Designing a nanobody against Pontimonas thioredoxin

The nanobody covers a patch of Pontimonas thioredoxin where a helical stretch lies beside several strands. Aromatic and aliphatic side chains fill the middle, and acidic ones line the edges.

Target sequence: MPVTITLIGKPGCHLCDDARAVIAEVADDALDVEFDEVSLDDNPLWSELYGELIPVVLVNGKELAHWRVDKKELSHAVNTALAEAS

Starting nanobody: EVQLVESGGGLVQAGGSLRLSCAASGFEDGFAIHYWYRQAPGKEREWVAAISSYGRPRYADSVKGRFTISRDNSKNTVYLQMNSLKPEDTAVYYCNVEELISIGGLYSYWGQGTQVTVSS

Here is the predicted structure of the unmutated complex.
Amino acid sequence: MPVTITLIGKPGCHLCDDARAVIAEVADDALDVEFDEVSLDDNPLWSELYGELIPVVLVNGKELAHWRVDKKELSHAVNTALAEAS
Amino acid sequence: EVQLVESGGGLVQAGGSLRLSCAASGFEDGFAIHYWYRQAPGKEREWVAAISSYGRPRYADSVKGRFTISRDNSKNTVYLQMNSLKPEDTAVYYCNVEELISIGGLYSYWGQGTQVTVSS
């Protein structure tokens, strides 16, 4: 089963751009990783309640980090999830 | 499957207080918003309050300053403390969860509701 990395963010968010770059590096290193992005702009109350925490990075639906994501931490979480799926 | 069960409703005189609870099961600790809605007879369901997984709350103008939403993550339970109740607060109160899942979905789950009746 593939591991899904989800970025919760919004357009025009420079921290989201930084997180997106880290996710791309991790996803390029693995075969069974999918990347999904959700924008809070489509959900006004979500924007109001979670807007100060974006970007949020989830691995298989569980929050790993917000604001900034460390590549080593993300790689570890993804690899752990891949091992559990095998 | 996610199940939401409300409790704590009842009959109370104006000026009184009630505390509603919404216990969730089958709900994984995730990225979600918990809501309270209410519906009076003959009216559309209206939003009352919301709280994020991190405890950040929001309220409808009609209840701001009187109602407090809170959560206890160890019990997977969300509360609505209702103070200074008015007859206009009489309604069936529903809890609702919107959950963001890992495959691009926003899913919504509803409880069956609990009656709150405020007499003058």

Numbering runs sequentially along each chain and follows no antibody scheme. Every structure and every change in binding described here comes from computer prediction, and none is measured.

At the start, the nanobody's CDR1 sits against target L45, W46, L49 and Y50. CDR2 runs along the same helical stretch towards E48 and E52, and CDR3 reaches the strands around T6, I8, D36 and V38. All mutations are in the nanobody. Each variant is made from, and compared with, the baseline, meaning the best design so far.

1. Q: Is I33V predicted to bind better or worse than the baseline? A: Neither; predicted binding is about equal. Valine at this CDR1 position touches target W46, L49 and Y50 just as isoleucine does, so the extra carbon seems dispensable. The baseline keeps I33.

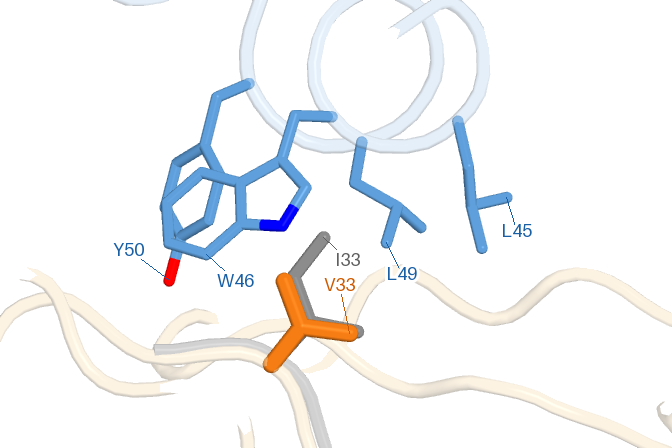
I33V beside target L45, W46, L49 and Y50, with the old side chain gray, the new one orange and target residues blue. Dashes in these pictures mark polar contacts in a single prediction; the text counts only contacts that most of the models share.

2. Q: Is R56N/G104Y expected to be a poorer binder than the baseline? A: No, a roughly equivalent one. In CDR2, N56 gives up arginine's salt bridge to target E52 and only grazes L49. In CDR3, position 104 loses its backbone hydrogen bond to target D36. Nanobody I103 gains contact with D36, while S102 leaves target T4. The lost bonds may matter little, or the changes may offset each other. Neither mutation is kept.

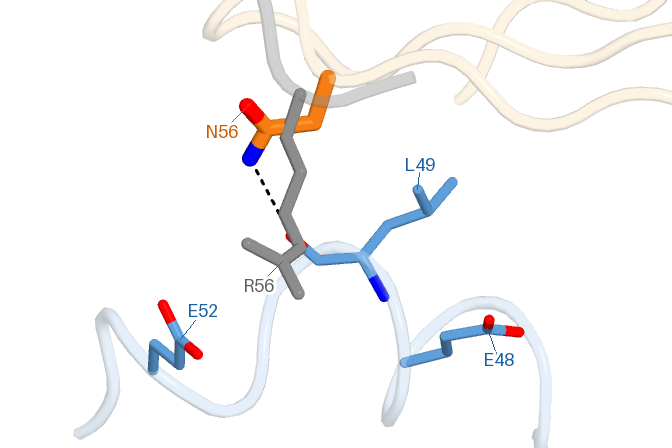
R56N with target E48, L49 and E52.

3. Q: Predict the effect of S52L on complex formation. A: Complex formation is predicted to be disfavoured. Serine in CDR2 rests against target Y50, and with leucine the complex cannot be placed reliably. A bulkier, purely hydrophobic side chain may fit this spot poorly. S52 stays.

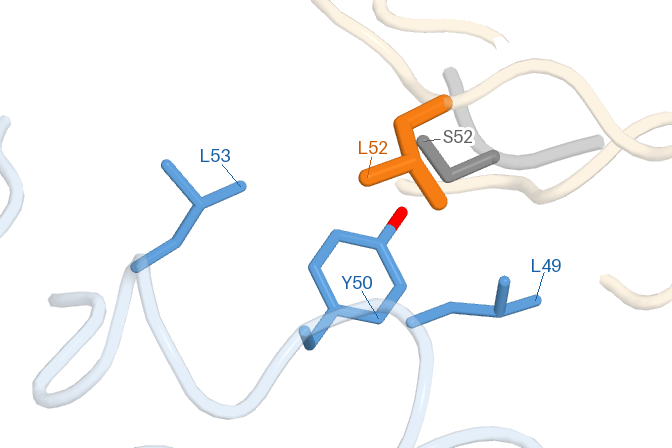
S52L with target L49, Y50 and L53.

4. Q: Does E98I leave predicted binding better or worse? A: Worse. The CDR3 glutamate forms a hydrogen bond with target W46, presumably accepting it from the indole NH, which an isoleucine side chain cannot do. The variant has no dependable modelled arrangement, so this explanation is an inference. E98 stays.

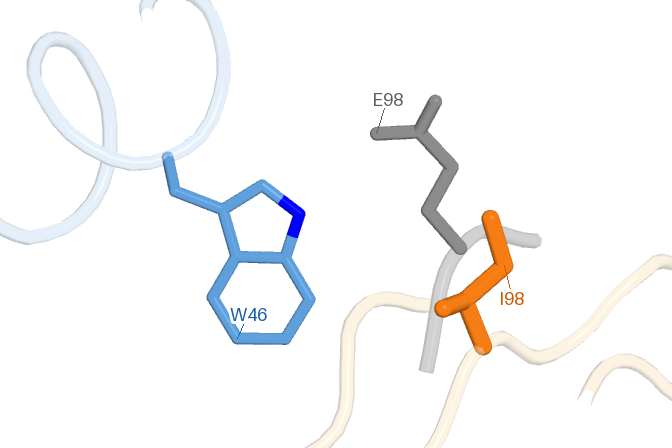
E98I with target W46.

5. Q: Is Y35K/S52N modelled as a poorer binder? A: No, as a better one. K35, at the end of CDR1, touches target L45 as tyrosine did. N52 keeps the contact with target Y50 and adds a hydrogen bond to the backbone of L49. Nanobody A50 also meets L45, while R56 leaves L49. The new bond is a plausible source of the gain, but the two mutations are not tested apart. Both enter the baseline.

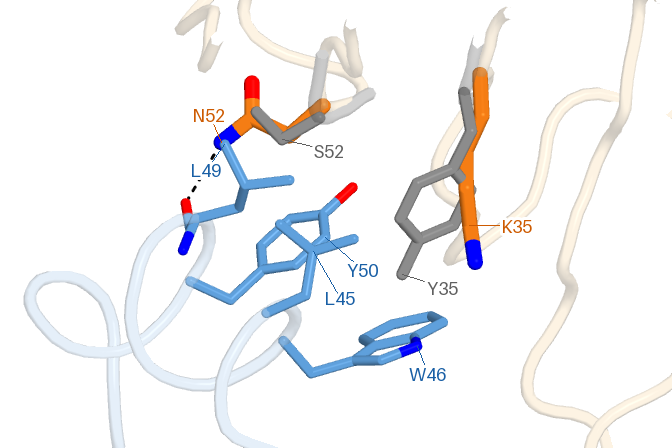
S52N and Y35K with target L45, W46, L49 and Y50.

6. Q: What is the predicted effect of F31L on complex formation? A: It is predicted to be largely unaffected. Leucine in CDR1 retains phenylalanine's contacts with target I8, W46, Y50 and V56, losing only L58. Elsewhere, nanobody D29 meets target K62 and R56 regains L49. This hydrophobic patch apparently does not demand an aromatic ring. F31 remains.

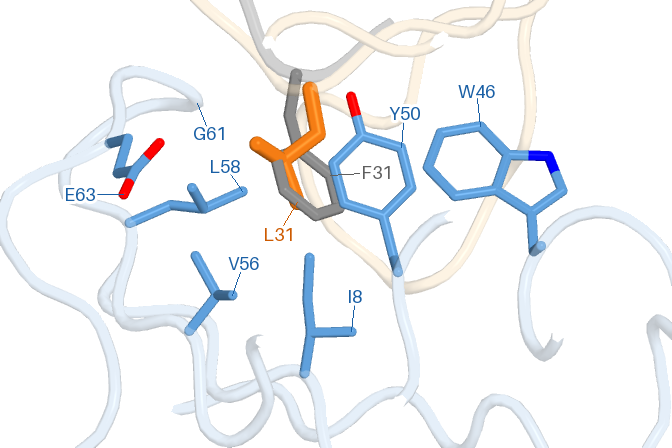
F31L with target I8, W46, Y50, V56, L58, G61 and E63.

7. Q: Should S102Q bind better or worse, according to prediction? A: Neither; the two look about equal. In the current baseline this CDR3 serine has no consistent target contact. The longer glutamine reaches target T4, but that touch seems to add little. S102 remains.

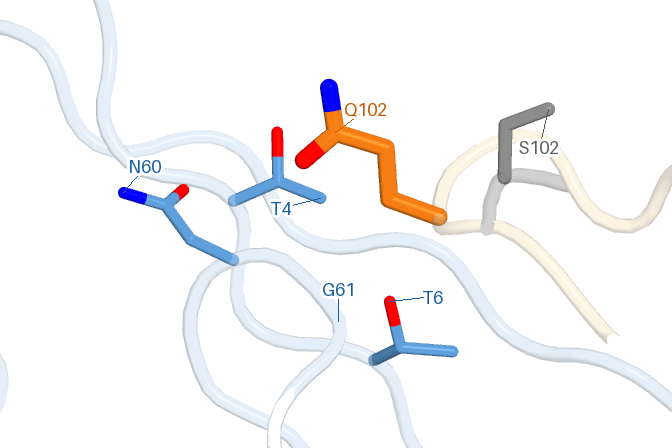
S102Q with target T4, T6, N60 and G61.

8. Q: Is R58H predicted to be a poorer binder? A: No, a better one. Arginine at this CDR2 position touches target E48 and L49 and forms a salt bridge with E48. Histidine lies against L45 and E48 without the bridge. Nanobody R56 takes that role over, also hydrogen bonding to the E48 backbone and touching L49. The shorter side chain may give its neighbour room to settle. H58 joins the baseline.

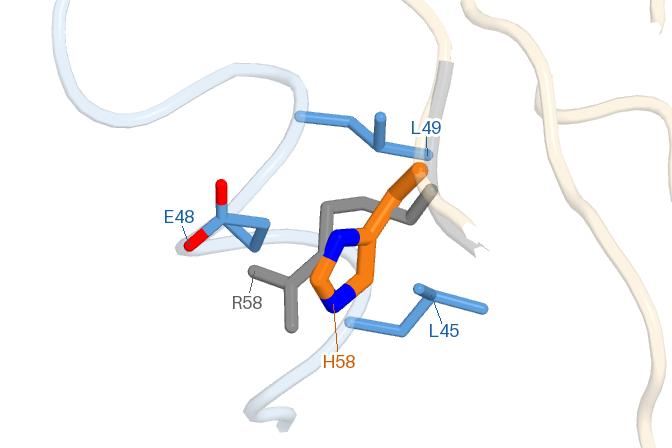
R58H with target L45, E48 and L49.

9. Q: Predict how A50Y/Y54N affects complex formation. A: It is predicted to be strongly disfavoured. In the baseline's CDR2, A50 touches target L45, while Y54 lies against Y50, L53, E63 and H66 and hydrogen bonds to the last two. The variant yields no trustworthy arrangement. Tyrosine may crowd L45, and asparagine may be too short to replace the ring, but their effects cannot be separated. Both are discarded.

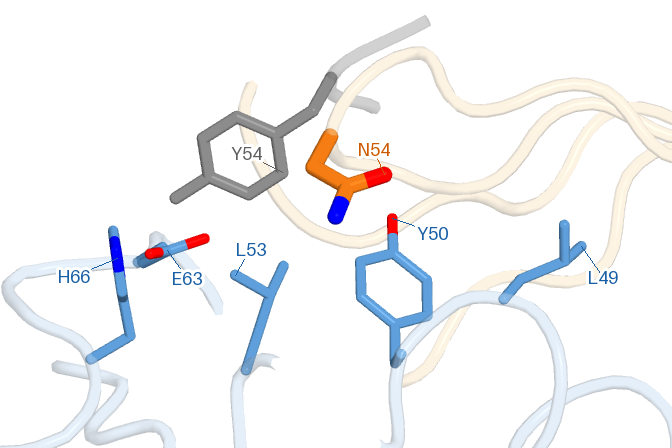
Y54N, with the variant laid onto the earlier design's pose, beside target L49, Y50, L53, E63 and H66.

10. Q: Is predicted binding better or worse with I33F? A: Far worse. Isoleucine now nestles among target L45, W46, L49 and Y50, and with phenylalanine the position of the complex becomes uncertain. Since the smaller valine was tolerated, the likely problem is a ring too large for the space. I33 stays.

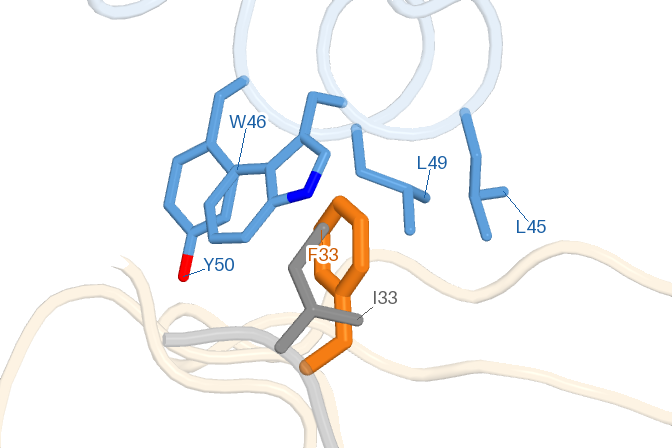
I33F with target L45, W46, L49 and Y50.

11. Q: Is E98Y expected to be a poorer binder? A: Yes, a much poorer one. The baseline's glutamate still hydrogen bonds to target W46, and the tyrosine variant cannot be modelled with confidence. Tyrosine has a hydroxyl, but its size and geometry are very different. Together with E98I, this suggests that the site favours the carboxylate. E98 stays.

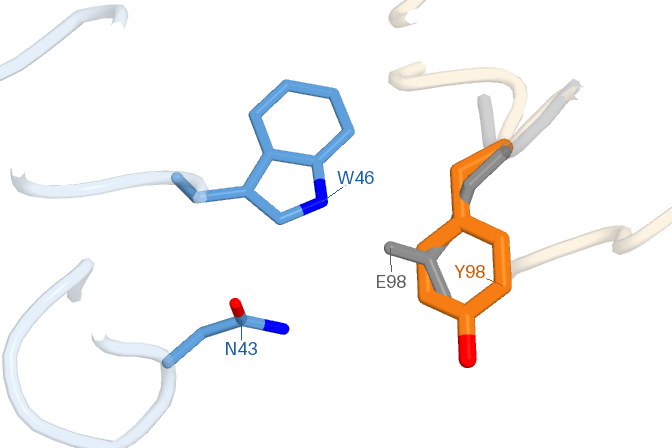
E98Y, with the variant laid onto the earlier design's pose, beside target N43 and W46.

12. Q: What does H58K/L100I/I103A do to predicted complex formation? A: It favours it. K58 keeps the contacts with target L45 and E48 and restores a salt bridge from this position to E48, while nanobody R56 loses its bond to the E48 backbone. In CDR3, I100 touches target V38 and W46 but, unlike leucine, misses I8. A103 keeps the backbone hydrogen bond to target D36 and also rests against that residue. No one mutation can be credited, and all three enter the baseline.

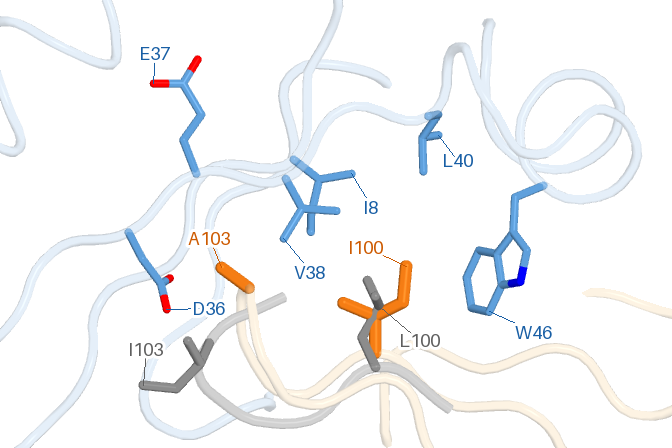
L100I and I103A with target I8, D36, E37, V38, L40 and W46.

13. Q: Does I100E/S102N make modelled binding better or worse? A: Far worse. E100 loses isoleucine's contact with target W46 and lies against T6, I8 and V38, with its negative charge near D36. N102, like serine, only brushes the target. Charge repulsion in a largely hydrophobic spot is the likely cause, especially as glutamine was tolerated at 102, though this pair does not isolate it. Neither is kept.

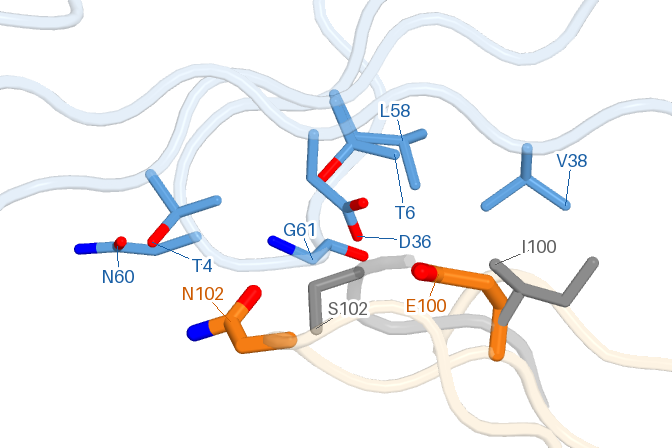
I100E and S102N with target T4, T6, D36, V38, L58, N60 and G61.

14. Q: Is D29L/E99D predicted to be a poorer binder? A: Yes, a poorer one. D29 in CDR1 only skims target K62, as E99 in CDR3 does W46, and neither replacement makes a lasting contact. Such faint contacts do not readily explain the decline. Both are discarded.

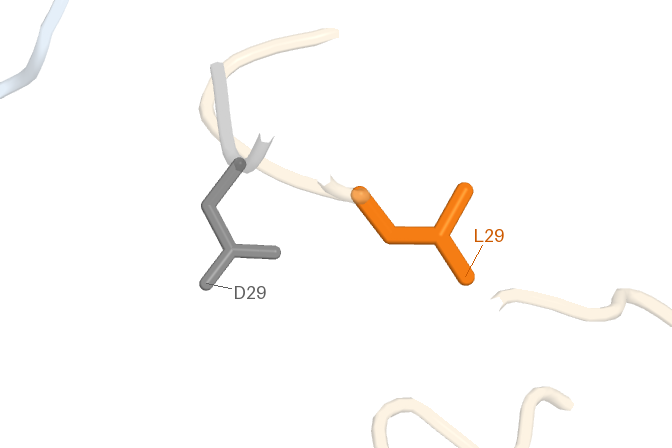
D29L, with no target residue close enough to be drawn.

15. Q: Predict the effect of Y54K/K58F/S102T on complex formation. A: It is predicted to be disfavoured. K54 keeps target L53 and replaces tyrosine's hydrogen bond to E63 with a salt bridge, but loses Y50. F58 adds contact with target L49 while giving up the salt bridge to E48. T102 touches target N60, whereas serine made only glancing contacts. Losing the ring at 54 or the charge at 58 could each contribute. None is kept.

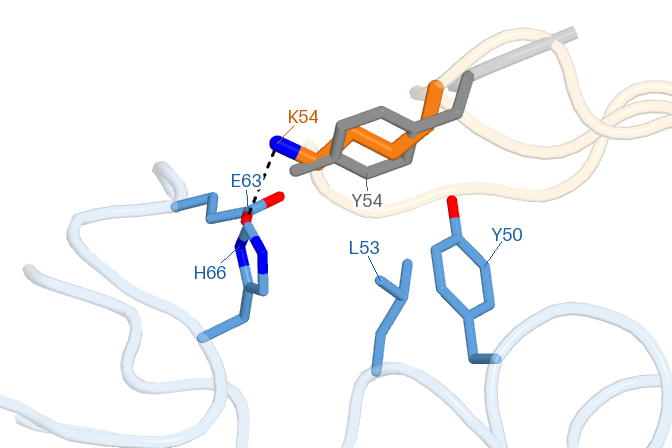
Y54K with target Y50, L53, E63 and H66.

16. Q: Is L106M predicted to bind better or worse? A: Better. Leucine in CDR3 by now hardly reaches target W46, whereas methionine settles against V38. Its longer, flexible side chain probably finds hydrophobic surface that the branched leucine misses. M106 joins the baseline.

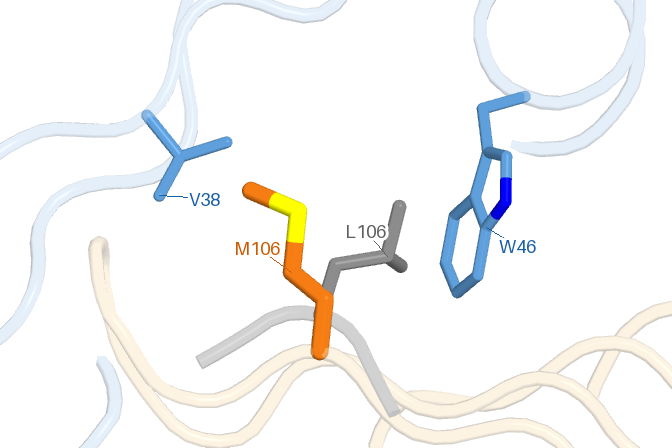
L106M with target V38 and W46.

The best design overall carries Y35K/S52N/R58K/L100I/I103A/L106M. It is predicted to bind far better than the starting nanobody, and its interface is modelled with confidence.

Final nanobody: EVQLVESGGGLVQAGGSLRLSCAASGFEDGFAIHKWYRQAPGKEREWVAAINSYGRPKYADSVKGRFTISRDNSKNTVYLQMNSLKPEDTAVYYCNVEEIISAGGMYSYWGQGTQVTVSS

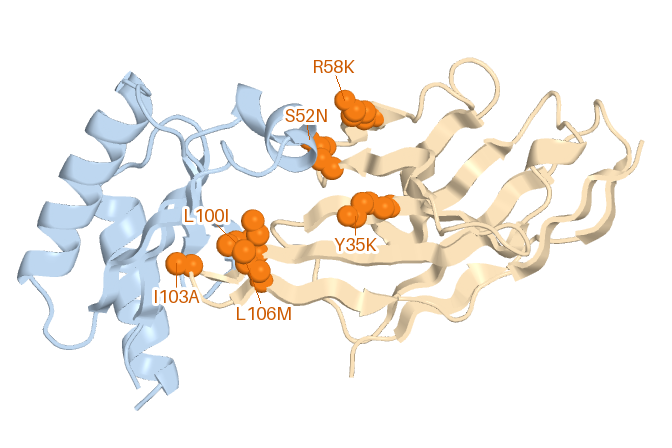
The final complex, with the target pale blue, the nanobody pale orange and side chains that differ from the start as orange spheres.

Against this target, the predictions favour close-fitting hydrophobic side chains around L45, W46, L49 and Y50, and on the adjoining strands at I8 and V38. In the nanobody, that means phenylalanine or leucine at 31, isoleucine or valine at 33, an aliphatic residue at 100 and methionine at 106.

They also favour well-placed polar partners. Nanobody E98 bonds to target W46, N52 to the L49 backbone, and Y54 to E63 and H66, while the backbones of A32 and S53 bond to Y50 and that of A103 to D36. At the acidic edge, K58 pairs with target E48 and R56 with E52, although the latter bridge may be dispensable. K35 and A50 lie against target L45. Support for positions 35, 50, 54, 56, 100 and 103, and for N52 and K58, comes only from combined mutations.

The predictions argue against phenylalanine at nanobody position 33, leucine at 52, and isoleucine or tyrosine at 98. More tentatively, they discourage a large ring at 50, removing the ring at 54, and placing an acid at 100 beside target D36.